The target is a stress responsive alpha/beta barrel protein from Sphingobacteriaceae.

Target sequence: MNKELLHSVLFWLDPALPAEEVENFKGFFEELEKIPTVKKLQFGRAASTGERAVVDNSFTYSMVATFASLEDHDSYQEDDLHHRAIEKYSKYWTKVVVHDMLVI

Starting antibody Fv, with each chain numbered sequentially: VH: QVQLQQSGPGLVKPSQTLSLTCGISGDSVSTRGRRWNWLRQSPSRGLEWLGRTFYTSSWKNDYAVSMKSRITINPDTSRNQFSLQLNSVTPEDTAVYYCARGGPGGPFDFLAGFDVWGRGTLVTVSS VL: QSVLTQPPSASGTPGQRVTISCSGSSSSVSGQFVNWYQQVPGKPPKLLIYYKNERASGVSDRFSGSKSGTSASLAISGLQSEDEADYYCEAWDFSRKEFVFGGGTKLTVL

Co-folded model of the target and the binder:
């Protein structure tokens, strides 16, 4: 039985972007959802939870994608839709952080 | 320090198979995220990417469209190297051949650039 | 049949700034991510610029990348005699799923 993989990504967008362009960035995630090996994809903005030393809500968008296996994640990374989405939307972000988790 | 050491014959007859090997020191051919490439350079065509082999969850290959019917690139994990075989060569295949690593230069595999290169091997295809 | 177009030559005098352009002829070739290489005669190419115009390890800050529209540029400031070399751009072709190179620019330091 293959373990699922959660691919968690935090994006920091260019702070000079107008609000309209920040909103347009969600199109990136809408394209990624189309990739066949993506089992589930959720995305959103940083929440206004309380400030605590362990909380980093400084990101602009967060995304969590679920894959049925490591192989499905690798297929997603190599997919033409993934590459084309990066080509179109990479100009929006200044920093990206990824955490990949095998679900136990 | 990562270094790439090329070996193979510099003269190949037309219609035969060109075979080259690239040894790796300071890195592993099976390291996840690394891409292991063959390229060539000639005065008439300049720099050309031929293909690559790499390991993620399995071994994979990508080949240039023009090469797909004649090319094979294989890893050898026990010797920490990777090879190029190019079948049915003609004089148009005369070039300096390079192996190169696609390094971890960016967050995505098609953006990494070729950050470590072998010294090059001149292969002449002539009778 | 290079899908990336570079001027065949460029020149400058020591201390000046030189730019080398690279433009794609096909919409299927990445315009956003262009890599740059320096090649001294008899040596393999050396990576200078990649990804979002980041410099490779050990590359002088005299080298920088930029882009405007569908064109990318390599700039060399404070030109030195050792900068005399061939310069190549490289990008991914999305439709062919392969890397493509420009024809190269021979830089002469006068």
């Amino acid at each position: 039985m293959n373990k699922e993989l959660l691919h968690s990504v935090l994006f920091w967008l260019d702070p000079a972007l107008p609000a309209e362009e920040v909103e347009n960035f969600k199109g990136f995630f809408e394209e990624l959802e189309k990739i066949p090996t993506v089992k589930k994809l959720q995305f959103g903005r940083a929440a206004s939870t309380g400030e605590r030393a362990v909380v980093d809500n400084s990101f602009t968008y967060s995304m969590v994608a679920t894959f049925a296996s490591l192989e499905d994640h690798d297929s997603y990374q190599e997919d033409d839709l993934h590459h084309r989405a990066i080509e179109k939307y990479s100009k929006y972000w200044t920093k990206v952080v990824v955490h990949d988790m095998l679900v136990i | 320090q990562v270094q790439l050491q090329q070996s193979g014959p510099g003269l190949v007859k037309p219609s035969q198979t060109l075979s080259l090997t690239c040894g790796i020191s300071g890195d592993s051919v099976s390291t996840r995220g690394r891409r292991w490439n063959w390229l060539r350079q000639s005065p008439s065509r300049g720099l050309e990417w031929l293909g690559r082999t790499f390991y993620t969850s399995s071994w994979k290959n990508d080949y240039a469209v023009s090469m797909k019917s004649r090319i094979t690139i294989n890893p050898d994990t026990s010797r920490n190297q990777f090879s190029l075989q190019l079948n049915s060569v003609t004089p148009e295949d005369t070039a300096v051949y390079y192996c190169a690593r696609g390094g971890p230069g960016g967050p995505f595999d098609f953006l990494a650039g070729f950050d470590v290169w072998g010294r090059g091997t001149l292969v002449t295809v002539s009778s | 049949q290079s899908v990336l177009t570079q001027p065949p030559s460029a020149s400058g005098t020591p201390g000046q700034r030189v730019t080398i352009s690279c433009s794609g002829s096909s919409s299927s070739v990445s315009g956003q991510f262009v890599n740059w290489y320096q090649q001294v005669p008899g040596k393999p190419p050396k990576l200078l610029i990649y990804y979002k115009n980041e410099r490779a390890s050990g590359v002088s800050d005299r080298f920088s990348g930029s882009k405007s529209g569908t064109s990318a540029s390599l700039a060399i400031s404070g030109l030195q005699s050792e900068d005399e070399a061939d310069y190549y751009c490289e990008a991914w072709d999305f439709s062919r799923k392969e890397f493509v190179f420009g024809g190269g620019t021979k830089l002469t330091v006068l």

All structures and effects described here are predictions, and none draws on measured binding.

## Trial 1

When heavy D109T is introduced, the complex is predicted to be tighter. In CDR-H3, the aspartate only grazes target H83, and the threonine has no steady contact. Light Q32 gains packing against target K91, while heavy K60 loses its salt bridge to target E78, and light S30 and G31 their hydrogen bonds to target E87. These contacts do not explain the gain. The variant becomes the reference.

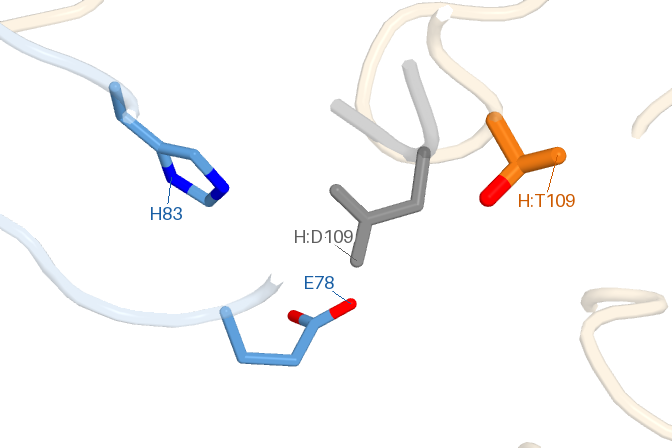
Heavy D109T with target E78 and H83, showing the old side chain in gray, the new in orange and target residues in blue. The close-ups each come from a single predicted structure, whose polar contacts are dashed; a bond that most other predictions lack is treated as absent in the text.

## Trial 2

Swapping in heavy F54K and F110Y with light K52R and S95R is expected to leave a much weaker binder. Heavy K54 turns packing against target E78 into a salt bridge, and light R52 preserves the hydrogen bonds to the backbone of target S90 and W93. However, heavy Y110 loses the phenylalanine's contact with target I86, and heavy D62 approaches the like-charged E78. Lost hydrophobic packing and repulsion may outweigh the new ion pair.

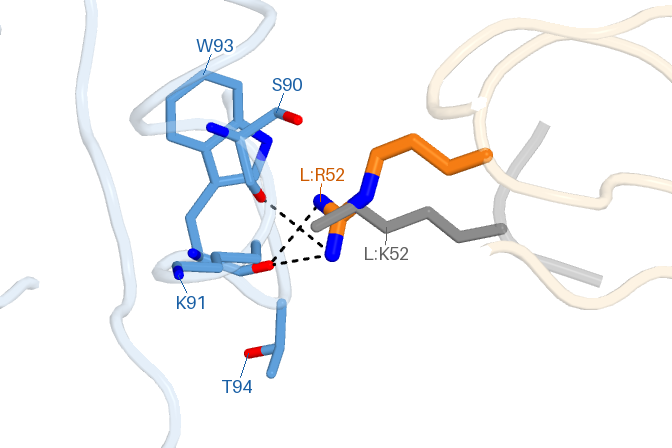
Light K52R with target S90, K91, W93 and T94.

## Trial 3

The light F94M variant's predicted engagement with the target fades. This CDR-L3 phenylalanine lies against target H83, I86 and E87, whereas methionine retains only H83. Light Q32 also leaves target K91, and new hydrogen bonds to target E87 and S90 do not compensate. A broad, rigid ring probably covers this helical surface better than a flexible chain.

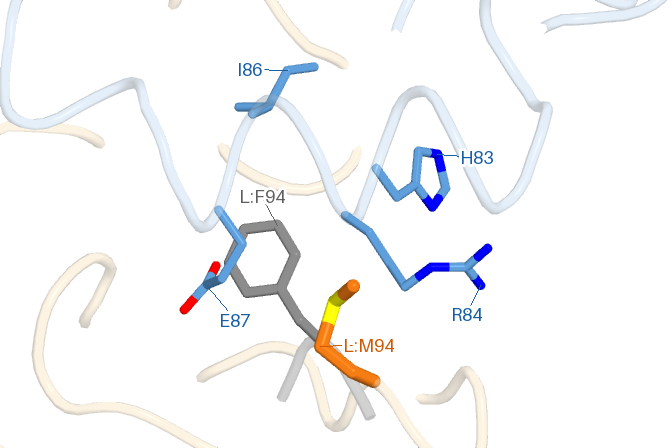
Light F94M with target H83, R84, I86 and E87.

## Trial 4

Introduced together, heavy R32I with light K52G and S95T are a large setback for predicted binding. In CDR-H1, isoleucine packs against target E71 and D74 but cannot reproduce the arginine's salt bridge to D74, which heavy R35 takes up. Glycine in CDR-L2 gives up the lysine's hydrogen bonds to the target backbone. Removing these basic side chains plausibly contributes, although neither is tested alone.

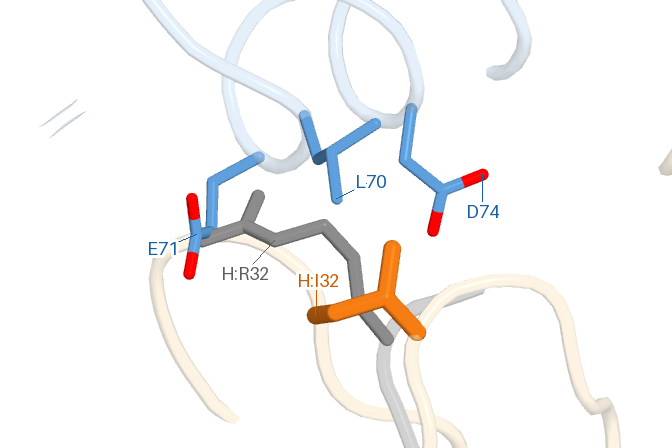
Heavy R32I with target L70, E71 and D74, the old binder superimposed on the new pose.

## Trial 5

With heavy F108N and F110M and light S27K and Y51Q, computed binding is far below the reference. The variant cannot be placed reliably, so its contacts are unknown. In the reference, the heavy phenylalanines together cover target H83, I86 and W93, and light Y51 hydrogen-bonds to W93. Stripping these rings may leave that largely hydrophobic patch without a partner.

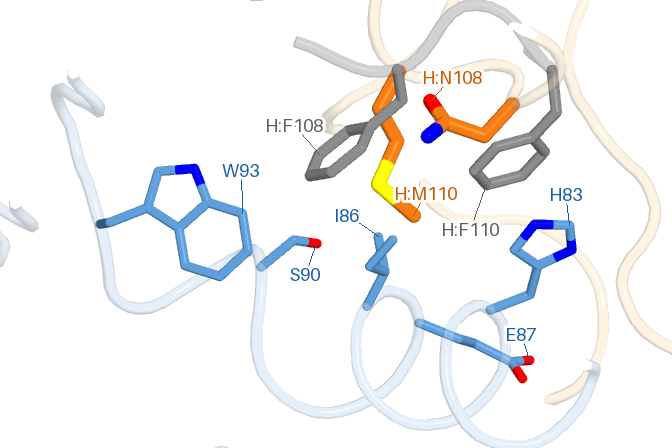
Heavy F110M and F108N with target H83, I86, E87, S90 and W93, the variant superimposed on the earlier design's pose.

## Trial 6

The complex bearing light S28A, F94L and S95R is likely much looser than the reference. Leucine keeps target H83 and E87 but, like methionine, misses I86, and light Q32 again leaves target K91. The serines make only marginal contacts, and their replacements none that persist. The result fits a preference for the ring at light 94 without isolating it.

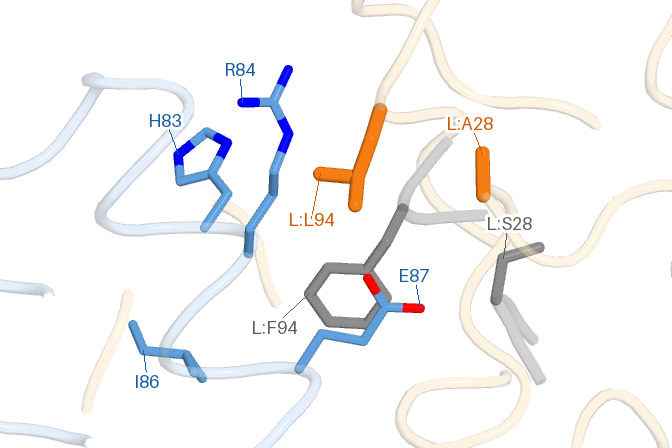
Light F94L and S28A with target H83, R84, I86 and E87.

## Trial 7

When heavy T56S, S57P and G103H are introduced, the modelled complex is tighter. In CDR-H2, T56 rests on target D74, whereas S56 packs against and hydrogen-bonds to target E78. Heavy P57 keeps the contact with target E71 and trades a hydrogen bond to D74 for packing, which heavy R32 also gains. Heavy H103 makes no lasting contact. Proline may steady the loop while serine engages the carboxylate. All three replacements enter the reference.

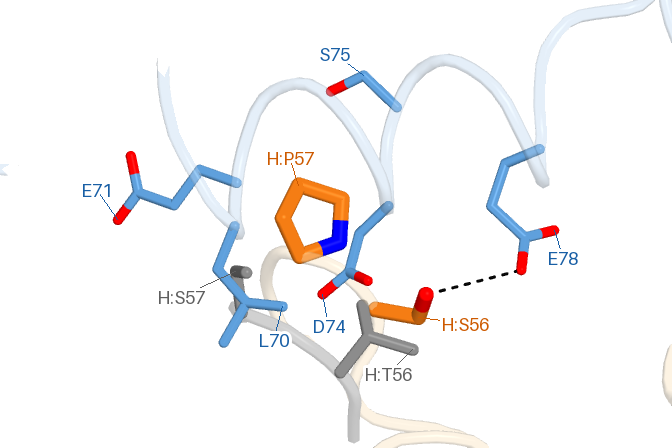
Heavy S57P and T56S with target L70, E71, D74, S75 and E78.

## Trial 8

Swapping in heavy S56Y, F108Y and F110L with light Y51R is predicted to give a far weaker binder. No trustworthy pose emerges. The replacements disturb both the serine at target E78 and the aromatic group around target I86 and W93, so the cause cannot be localized.

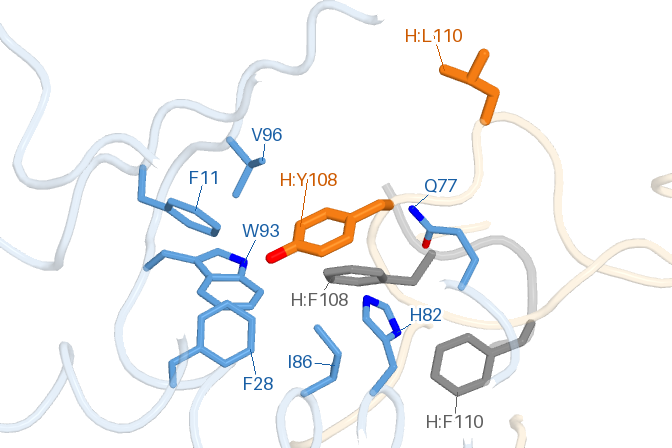
Heavy F108Y and F110L with target residues including H82, I86 and W93.

## Trial 9

The heavy S56T variant's engagement with the target likely weakens. Threonine loses the hydrogen bond and packing at target E78 and merely brushes D74, while heavy R32 loses its packing on D74. Both side chains carry a hydroxyl, so the extra methyl group probably hinders its placement. This isolated reversal supports a contribution from serine in trial 7.

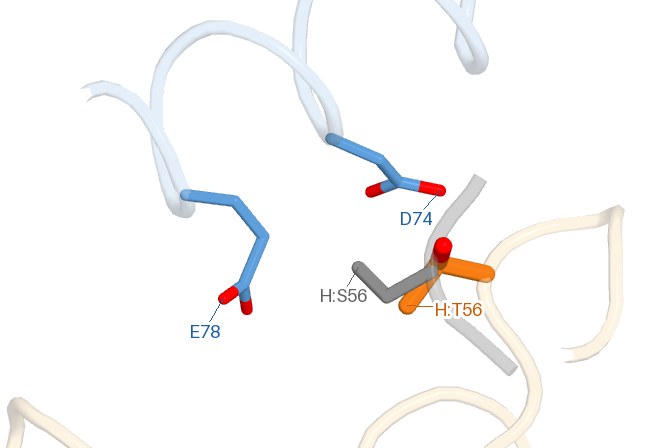
Heavy S56T with target D74 and E78.

## Trial 10

Introduced into this binder, heavy G106S, T109E and G113P with light E98Q improve predicted binding. None of these CDR-H3 and CDR-L3 positions contacts the target steadily, before or after. Replacing glycines could restrict CDR-H3 to a suitable shape, but the contacts offer no explanation. The set is carried into the reference.

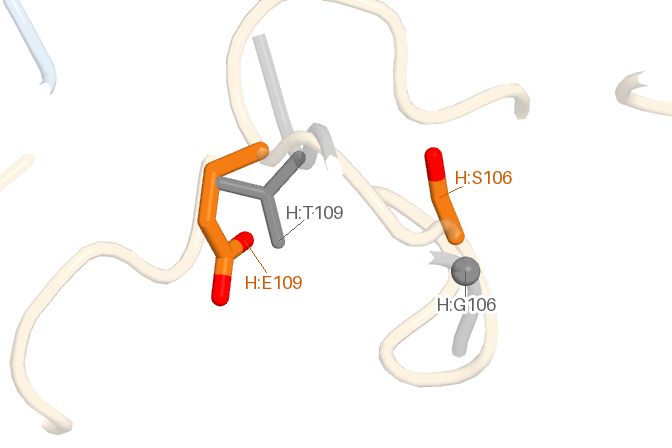
Heavy G106S and T109E, with no target residue near enough to be drawn.

## Trial 11

Heavy P57Y and G102Q with light K52N and R96K bring computed binding far down. Heavy Y57 extends the proline's packing to target L70, but heavy S56 switches from target E78 to D74. Light N52 loses the lysine's hold on target S90 and W93, perhaps because it is too short. The other two positions remain without steady contacts.

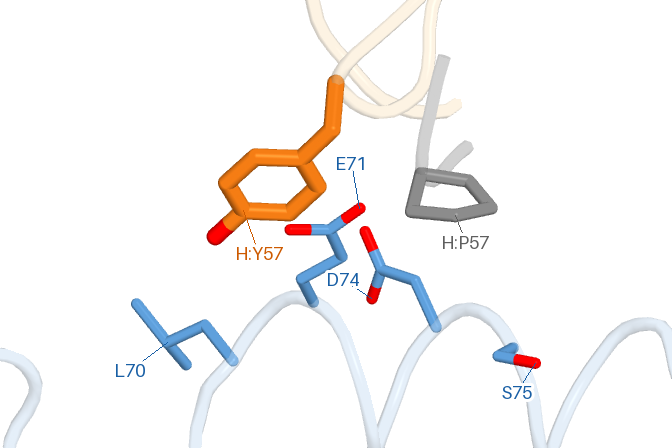
Heavy P57Y with target L70, E71, D74 and S75.

## Trial 12

The complex formed with heavy P57A, F110V and L111R plus light S28G is likely far looser than the reference. Heavy A57 loses target D74, S56 again leaves target E78, and V110 touches E78 and H83 instead of H83 and I86. Heavy R111 forms a salt bridge with target E87, which apparently cannot offset these losses.

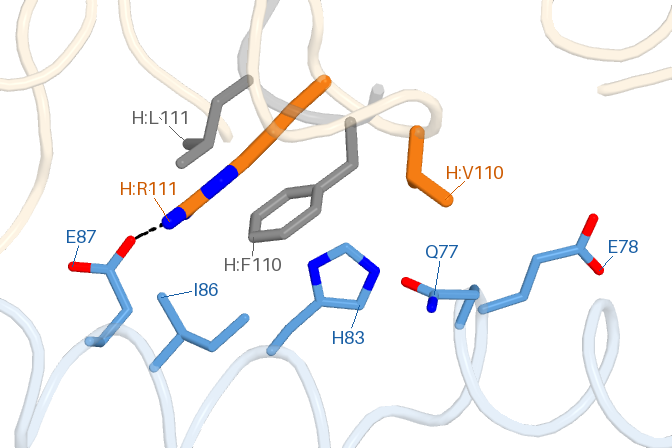
Heavy F110V and L111R with target Q77, E78, H83, I86 and E87.

## Trial 13

When heavy R32K, F54L and S56G are introduced with light F33Y, the predicted complex is much weaker. Heavy K32 preserves the salt bridge to target D74 but not the arginine's packing on L70 and D74, and G56 has no hydroxyl for target E78. In CDR-L1, Y33 gains a hydrogen bond to target S90 but loses I86. Conserving charge or aromaticity seems insufficient in this combination.

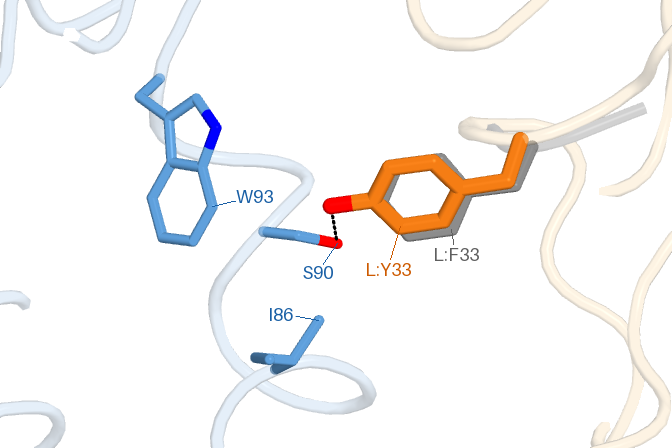
Light F33Y with target I86, S90 and W93.

## Trial 14

Swapping in heavy R32G, F54P and P57L with light F33Y is expected to weaken the binder greatly. Heavy positions 32 and 57 disengage from target L70, E71 and D74, and S56 leaves E78. Heavy Y55 moves against target D74, Q77 and E78, suggesting a rearranged CDR-H2 that compensates poorly. Light Y33 again lacks the contact with target I86.

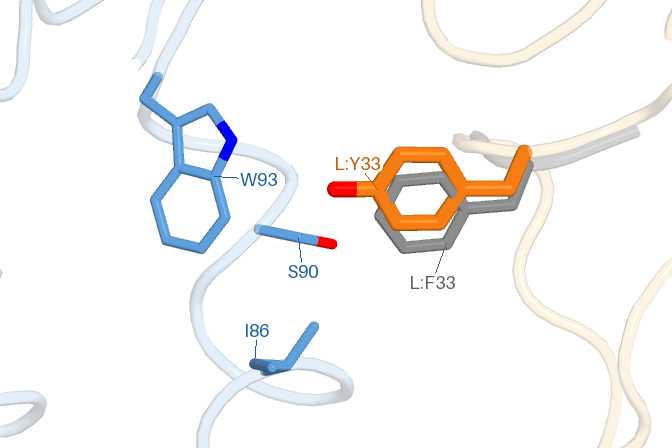
Light F33Y with target I86, S90 and W93.

## Trial 15

With heavy R35K, F110G and L111R and light F94I, engagement likely fades sharply. The binder shifts on the target. Heavy K35 keeps the salt bridge to target E78 and R111 pairs with target D80, but G110 abandons H83 and I86, and light I94 packs on target R84 instead of H83 and E87. Losing both rings around H83 may permit the shift.

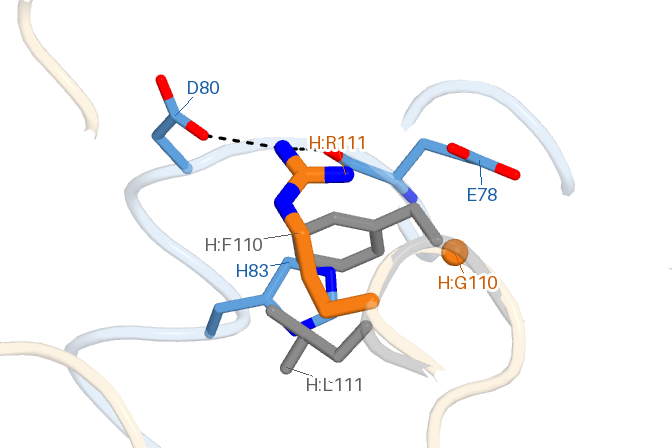
Heavy L111R and F110G with target E78, D80 and H83, the old binder superimposed on the new pose.

## Trial 16

Heavy R35N, P57K and F110M together are a major setback for predicted binding. The pose is too uncertain to assign contacts. Asparagine cannot supply the arginine's salt bridge to target E78, and the proline at target E71 and D74 and the ring at H83 and I86 are also removed; any of these could matter.

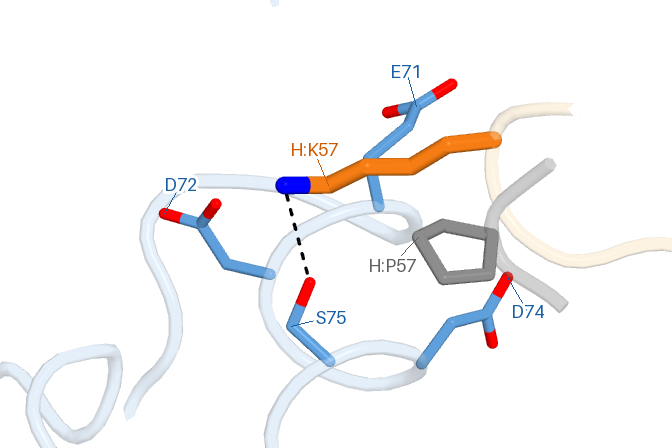
Heavy P57K with target E71, D72, D74 and S75.

## Trial 17

Heavy F108L leaves computed binding about level with the reference. Leucine retains the packing on target I86 and loses that on W93, suggesting that hydrophobic cover of I86 matters more here than aromaticity. The reference keeps phenylalanine.

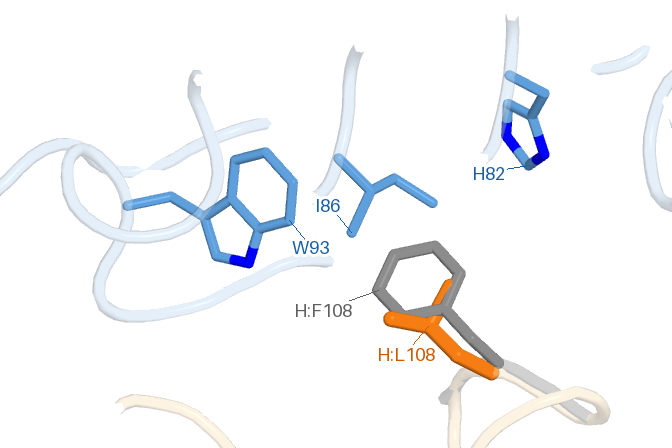
Heavy F108L with target H82, I86 and W93.

## Final design and target preferences

The best design is that of trial 10, which has a confidently modelled interface and is predicted to bind far better than the start. It carries heavy T56S, S57P, G103H, G106S, D109E and G113P, and light E98Q.

Final sequence: VH: QVQLQQSGPGLVKPSQTLSLTCGISGDSVSTRGRRWNWLRQSPSRGLEWLGRTFYSPSWKNDYAVSMKSRITINPDTSRNQFSLQLNSVTPEDTAVYYCARGHPGSPFEFLAPFDVWGRGTLVTVSS VL: QSVLTQPPSASGTPGQRVTISCSGSSSSVSGQFVNWYQQVPGKPPKLLIYYKNERASGVSDRFSGSKSGTSASLAISGLQSEDEADYYCEAWDFSRKQFVFGGGTKLTVL

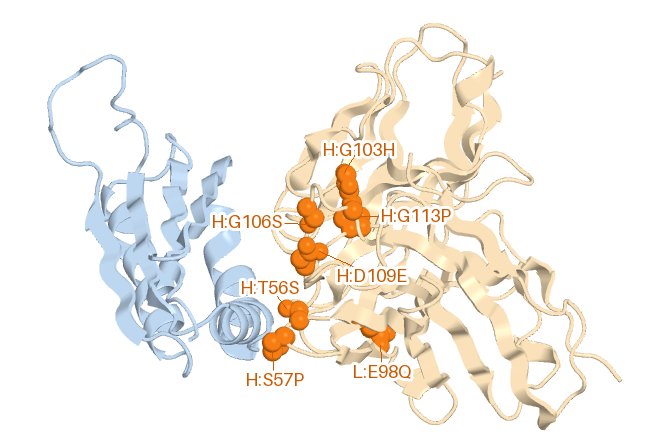
The final complex, with the target pale blue, the binder pale orange and side chains differing from the start as orange spheres.

On the target's acidic helical face, the predictions favor basic partners: heavy R32 for D74, heavy R35 for E78 and light K97 for D80. They also favor a small hydroxyl at heavy 56, where serine outperforms threonine, alongside heavy P57 packed on target E71 and D74.

Around target H83 and I86, they favor hydrophobic cover from heavy F110 and F108 and light F33 and F94. Leucine is tolerated at heavy 108, whereas methionine is unfavorable at light 94. Toward target S90 and W93, the favored designs keep hydrogen bonds from light Y51 and the long, basic light K52.

The predictions disfavor combinations that replace heavy F110, shorten light K52, pull heavy S56 from target E78 or trade packing on target I86 for new polar contacts. Most of that evidence comes from grouped replacements, so individual contributions remain uncertain.